The target is a bacterial protein, the microcin J25-processing protein McjB C-terminal domain-containing protein.

Target sequence: MSRRLSVTWRIRAACVALIVPPLLRFASFGRVIAWLGSRVRARALPARDLDDAALARWVDGVLRRLPGPWHHSCLKRSVVLYHLLRGAGRPVELCIGVRREKGRGEALAAHAWLVRDGAPYLEPDPGVSLAHTMIARFPEPDTALSVACIPQSS

Starting minibinder: MNVIKVRVEIYDEAKKSKGKKRKKLKKLFLDFIVEAMDIYGEDPEDKKNPKKEYKIGKKWYKKFKKIVQ

This is the structural model for those sequences.
């Protein structure tokens, strides 16, 4: 089993990692996700030998090496991977959730993560994701009138 | 202190609200949280930027007050 990414995937992932953080800074989140979704079908790549875990490690590495506005965060990695993996045909969802932090007064923590088949996907610590109350999920099930719904009854 | 309470206050008010007000507050809260995560991350060490967090909290609190006043 290959654990290396093709040059094409490494380049595409780096490009998406460069584009997504500025989009998050200058547009509302809903518009960013909608725009990325409109690009998925037009820019789909063959995923014949794609190792999703290797892709996640590559994206994390790229973001950690970039300065300030691009610097790695759970949100940035999740949005970048969301776009790349849906372009690879993976049925992933993007989730955003909150949790009250114990011992920090009334602080409210936030987390962003990927879900596949009802479970955290490619998460370094899935227990962190599961401790959060989901407040948003993408693609949004409520606004879709299409029959191309993803299984989510469980 | 005010920054910490801004997140909780908006979240709690959204949960209490109904109808169009609830939808507006949920959207506001999502955009607020996304901006905060974009700048601070969820990582506890990213929360060491209190000046930026205060600025963002004040911005979103003003928007919140326009909805609930």
């Amino acid at each position: 089993m290959s654990r290396r990414l093709s040059v094409t995937w490494r380049i595409r992932a780096a490009c998406v990692a460069l584009i997504v953080p500025p989009l998050l800074r200058f547009a509302s989140f809903g518009r960013v996700i909608a725009w990325l979704g409109s690009r998925v079908r037009a820019r789909a790549l063959p995923a014949r030998d794609l190792d999703d875990a290797a892709l996640a490690r590559w994206v994390d590495g790229v973001l950690r090496r970039l300065p300030g506005p691009w610097h790695h965060s759970c949100l940035k990695r999740s949005v970048v991977l969301y776009h790349l993996l849906r372009g690879a045909g993976r049925p992933v969802e993007l989730c955003i959730g909150v949790r009250r932090e114990k011992g920090r007064g009334e602080a409210l923590a936030a987390h962003a993560w990927l879900v596949r088949d009802g479970a955290p996907y490619l998460e370094p610590d899935p227990g962190v994701s599961l401790a959060h109350t989901m407040i948003a999920r993408f693609p949004e099930p409520d606004t879709a009138l299409s029959v191309a719904c993803i299984p989510q009854s469980s | 202190m005010n920054v910490i309470k801004v997140r909780v206050e908006i979240y709690d008010e959204a949960k209490k609200s109904k109808g169009k007000k609830r939808k507006k507050l949920k959207k506001l809260f999502l955009d607020f949280i996304v901006e905060a995560m974009d700048i601070y991350g969820e990582d506890p060490e990213d929360k060491k930027n209190p000046k930026k967090e205060y600025k963002i909290g004040k911005k979103w609190y003003k928007k919140f007050k326009k909805i609930v006043q």

Every structure and binding effect here is a prediction model's presumably reasonable guess, not a measurement.

## Step 1: I33V+M37F+E42V

Our model estimates that I33V+M37F+E42V diminishes binding compared with the starting design, our first reference. In the binder's second helix, the shorter Val33 only grazes target Ala110, while Phe37 keeps Ala110 but loses methionine's contacts with target Leu75, His111 and Ala112. In the following loop, Val42 gives up glutamate's packing against target Cys74, Ala110 and His111, plus its hydrogen bond to His111. Any of these losses could matter.

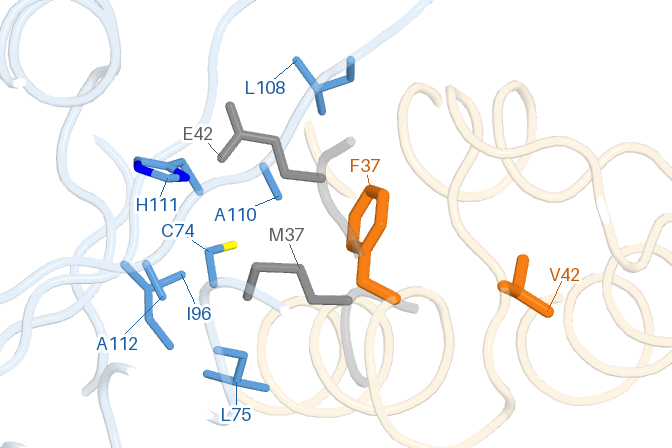
M37F+E42V near target Cys74, Leu75, Ala110 and His111, with old side chains gray, new ones orange and target residues blue. In every panel, a dashed line is a polar contact in that particular model; a bond that most other predictions lack is treated as absent in the text.

## Step 2: V8E+V34W

V8E+V34W appears detrimental to predicted binding. In the binder's first helix, Glu8 trades packing against target Glu106 for a hydrogen bond to the backbone of target Leu108. The bulky binder Trp34 leaves target Phe29 for Pro21, Leu24, Leu75 and Lys76, and binder Glu42 loses part of its hold. The new contacts apparently fail to make up for the old.

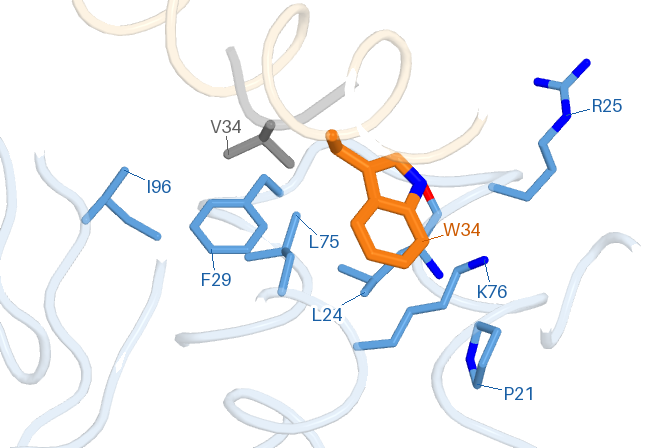
V34W among target Pro21, Leu24, Phe29, Leu75 and Lys76.

## Step 3: D12E+V34M

In the D12E+V34M variant, the modelled interaction is weakened. Binder Met34 keeps target Phe29 and adds Leu75 and Ile96. In the first helix, however, Glu12 loses the salt bridge that Asp12 makes with target Arg100. The charge is unchanged, so side-chain length may matter for that pairing.

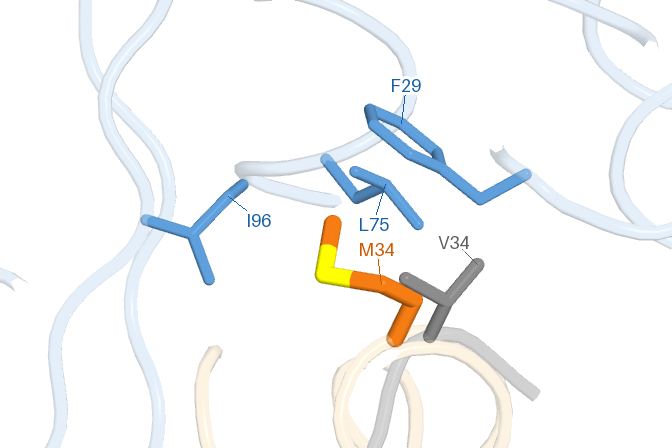
V34M beside target Phe29, Leu75 and Ile96.

## Step 4: R7M+D46N

The binder with R7M+D46N is expected to bind about as avidly as the reference, and neither swap is kept. Met7, in the first helix, still rests against target Leu108 but lacks arginine's hydrogen bond to its backbone. Binder loop position 46 has no stable contact either way. Binder Glu42 loses target Ala110 and His111, while new contacts with target Ile150 may compensate.

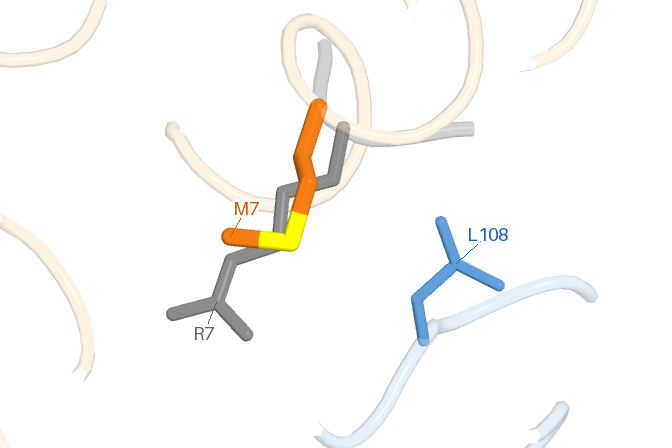
R7M next to target Leu108.

## Step 5: R7L

With R7L, computed binding comes out weaker than for the reference. Binder Leu7 loses the hydrogen bond and most of the packing with target Leu108, and the binder shifts position. Methionine also lacks that bond, so the difference may be reach: a long, flexible chain can lie against Leu108 where branched leucine falls short.

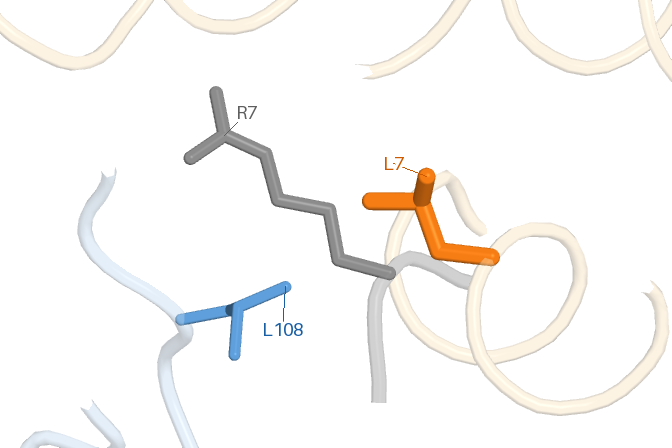
R7L next to target Leu108.

## Step 6: D12L

With D12L in place, predicted binding falls. Leucine cannot replace aspartate's salt bridge to target Arg100, and binder Tyr11 slips off target Val98, as in step 3. This lone swap points to binder Asp12 as a useful anchor.

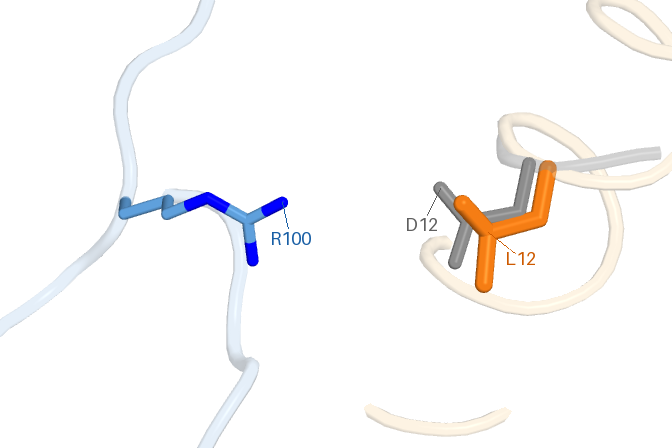
D12L near target Arg100.

## Step 7: E42R

Our model estimates that E42R reduces binding. Binder Glu42 nestles against target Cys74, Ala110 and His111 and hydrogen-bonds to the histidine, whereas Arg42 finds no lasting partner. A longer, positive side chain seems a poor fit here.

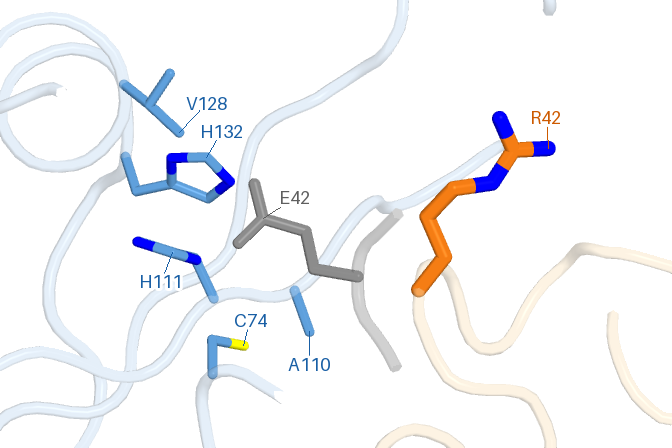
E42R with target Cys74, Ala110, His111, Val128 and His132.

## Step 8: L30F+K47R

L30F+K47R appears inconsequential for predicted binding, so the reference stands. In the second helix, Phe30 retains leucine's contacts with target Ile96, Ala136 and Phe138 and adds target Phe29 and Leu145. Binder loop position 47 stays unengaged. The hydrophobic patch seems to accept a ring without rewarding it.

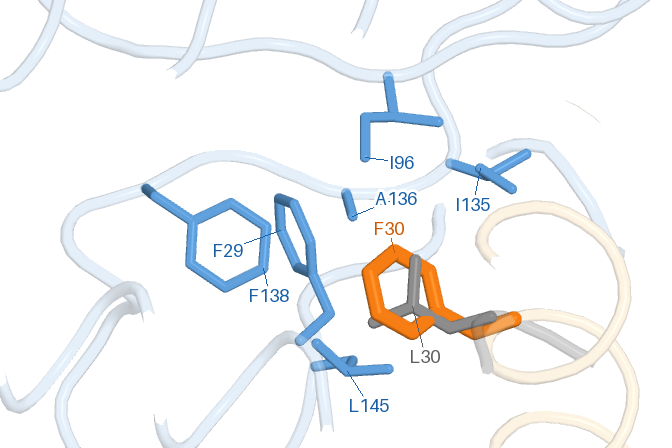
L30F among target Phe29, Ile96, Ala136, Phe138 and Leu145.

## Step 9: I4F+I33K

In the I4F+I33K variant, the predicted interaction is greatly weakened. In the reference, binder Ile4 touches target Ala107 and binder Ile33 touches target Ala110. After the swaps, the binder cannot be placed reliably. Burying lysine's charge at a nonpolar contact is a plausible cause, but the larger Phe4 could also contribute.

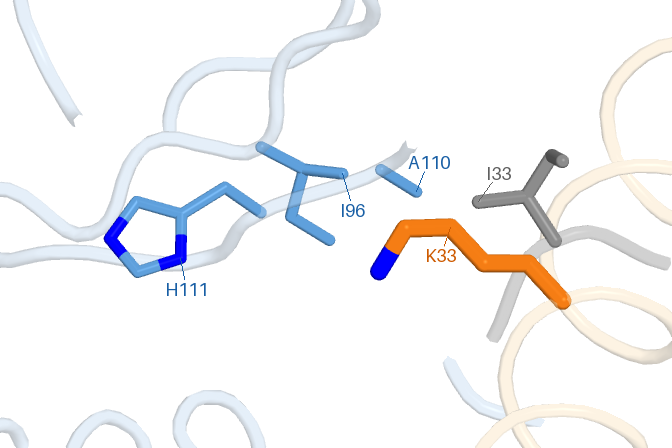
I33K near target Ile96, Ala110 and His111.

## Step 10: V34F+I39D

The binder with V34F+I39D is expected to bind less avidly than the reference. Both second-helix positions gain contacts: Phe34 adds target Leu75 and Ile96, and Asp39 turns a glancing touch on target Arg25 into a salt bridge. Binder Glu42 loosens, but it also does so without net cost in step 4, so the contacts leave this result unexplained.

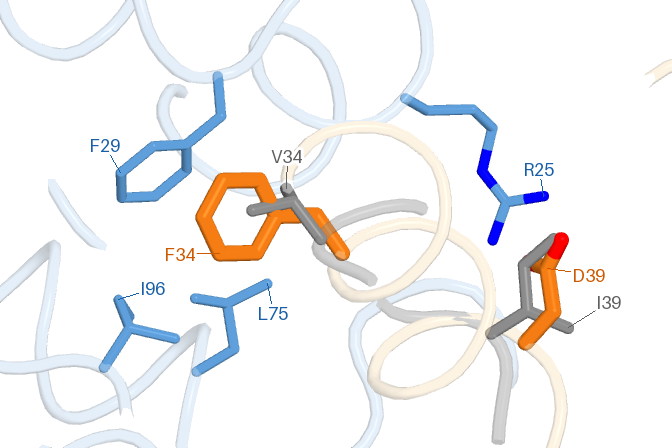
V34F+I39D with target Arg25, Phe29, Leu75 and Ile96.

## Step 11: D12T+V34I+I39V

With D12T+V34I+I39V, modelled binding comes out weaker than for the reference. Binder Ile34 adds target Leu75 and Ile96, while binder Val39 loses a faint contact with target Arg25. Neutral Thr12 drops the salt bridge to target Arg100, a likely contributor given step 6.

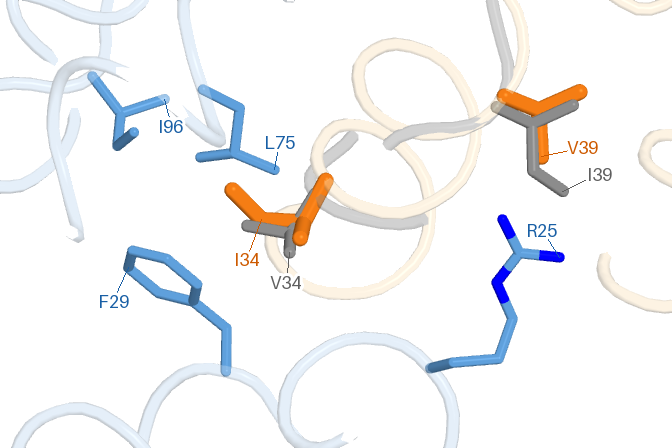
V34I+I39V with target Arg25, Phe29, Leu75 and Ile96.

## Step 12: K15E+K18S

With K15E+K18S in place, predicted binding rises, and this design becomes the reference. Lys15, in the binder's first helix, holds a positive charge near the positive target Arg100, and glutamate removes that conflict without forming a stable contact. Binder loop position 18 has no partner before or after. Relief of repulsion is the likely explanation, though neither swap is tested alone.

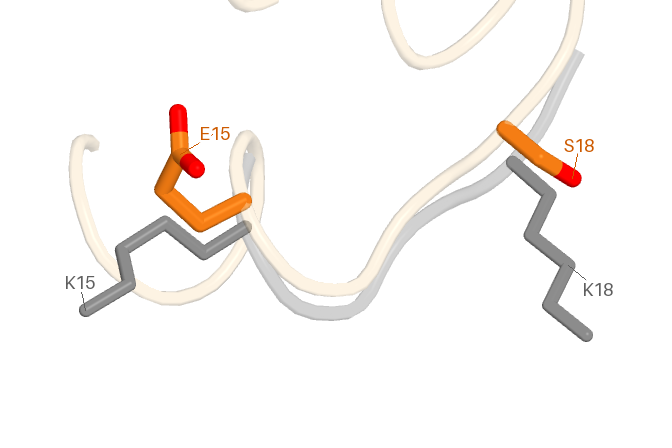
K15E+K18S on the binder, with no target residue close enough to draw.

## Step 13: K26E+D43H+E45A

Our model estimates that K26E+D43H+E45A diminishes binding. In the binder's loop, His43 replaces a like-charge encounter with target Glu101 with a hydrogen bond, but Ala45 forfeits glutamate's salt bridge to target Arg104. Position 26, in the second helix, remains unengaged. The lost bridge may outweigh the new bond.

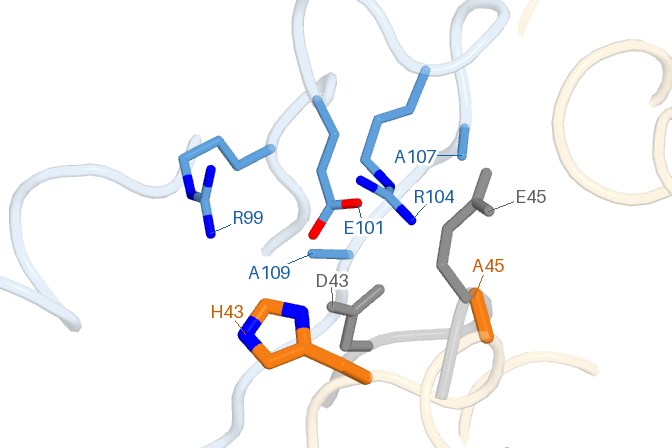
D43H+E45A near target Glu101, Arg104 and Ala107.

## Step 14: M37L

M37L appears beneficial to predicted binding and joins the reference. Binder Leu37 touches target Leu75, Ala110 and His111, just as methionine does, so the contacts alone do not explain the gain. Leucine may fit more snugly or sacrifice less flexibility on binding.

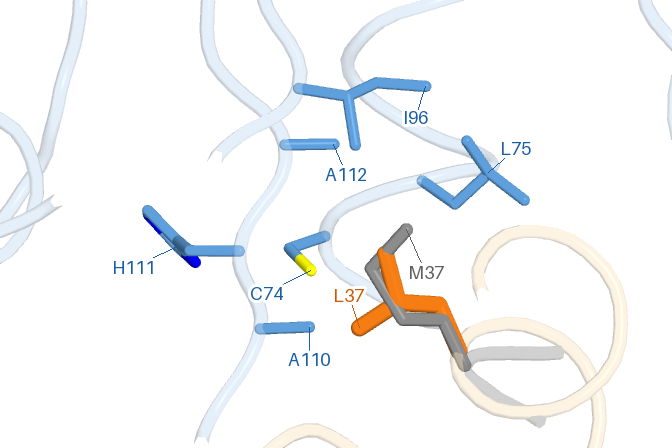
M37L among target Cys74, Leu75, Ala110 and His111.

## Step 15: A14V+K26E+V34A

In the A14V+K26E+V34A variant, the modelled interaction is strengthened, and all three swaps carry forward. Binder position 14, in the first helix, still has no partner, and binder Glu26 now brushes target Val147. The small Ala34 keeps target Phe29 but releases Leu75.

Elsewhere, binder Glu15 gains a salt bridge to target Arg100, binder Tyr11 leans on that same arginine, and binder Leu30 reaches target Phe29. Less bulk at position 34 may let the helices settle better, but no single swap can claim the credit.

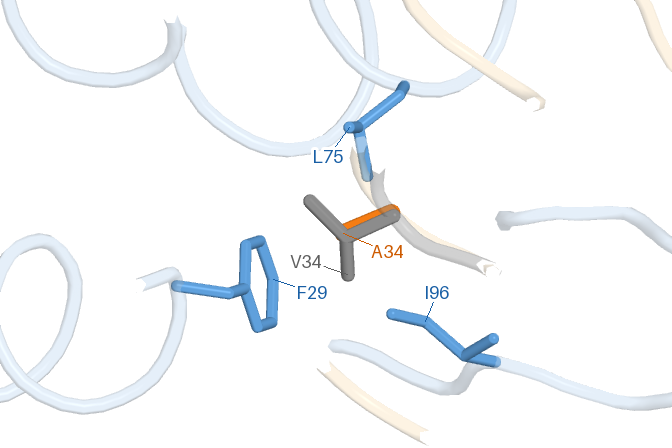
V34A beside target Phe29, Leu75 and Ile96.

## Step 16: F29M+E42F

The binder with F29M+E42F is expected to bind far less avidly than the reference. The binder's own Phe29, in the second helix, spans target Val98, Leu108 and Ile135, while methionine keeps only Ile135. Binder Phe42 merely skims target Ala110, losing the packing and hydrogen bonds of Glu42. Disturbing two anchors together probably explains the size of the drop.

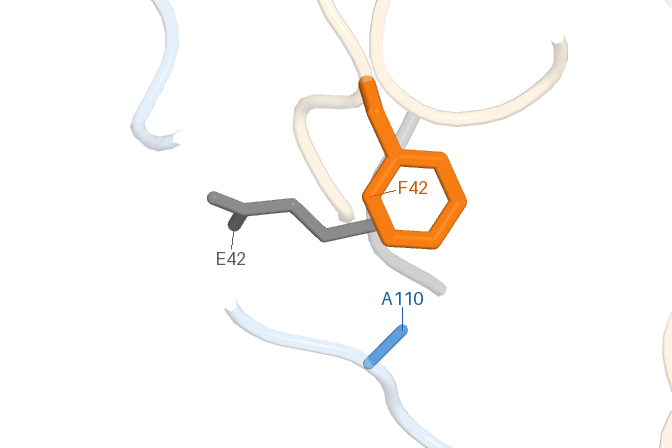
E42F near target Ala110, with the old binder laid onto the new pose.

## What the target wants

The best design comes from step 15. It carries A14V+K15E+K18S+K26E+V34A+M37L and is predicted to bind far better than the start, with a confidently modelled interface.

Final sequence: MNVIKVRVEIYDEVEKSSGKKRKKLEKLFLDFIAEALDIYGEDPEDKKNPKKEYKIGKKWYKKFKKIVQ

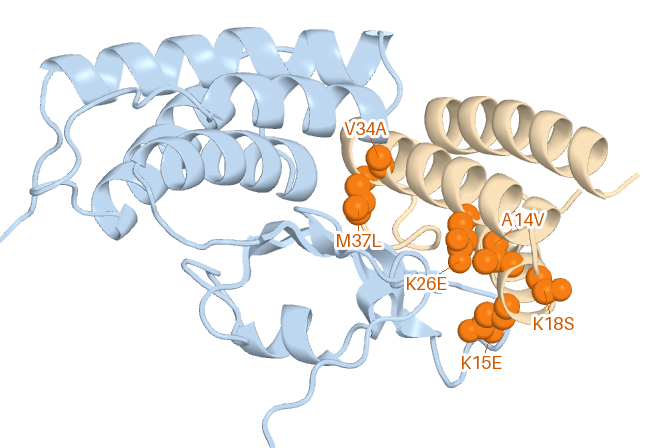
The final complex, with the target pale blue, the binder pale orange and side chains that differ from the start as orange spheres.

The predictions favor a hydrophobic face on the binder's second helix. Binder Phe29, Leu30 and Ile33 cover target Ile96, Val98, Leu108, Ala110 and Ile135, while leucine does best at position 37, beside target Leu75 and His111. Small seems preferable at binder position 34, though every swap there comes with others.

Around that face, they favor well-placed polar groups. Binder Asp12 and Glu15 pair with target Arg100, with binder Tyr11 packed alongside. A long side chain at position 7 reaches target Leu108, binder Glu42 fits against target Cys74, Ala110 and His111, and binder Glu45 is probably worth keeping near target Arg104.

They argue against replacing binder Asp12 or Glu42 and, more tentatively, against a positive charge at position 15, lysine at 33 or extra bulk at 34. Adding contacts alone is no reliable route to better predicted binding.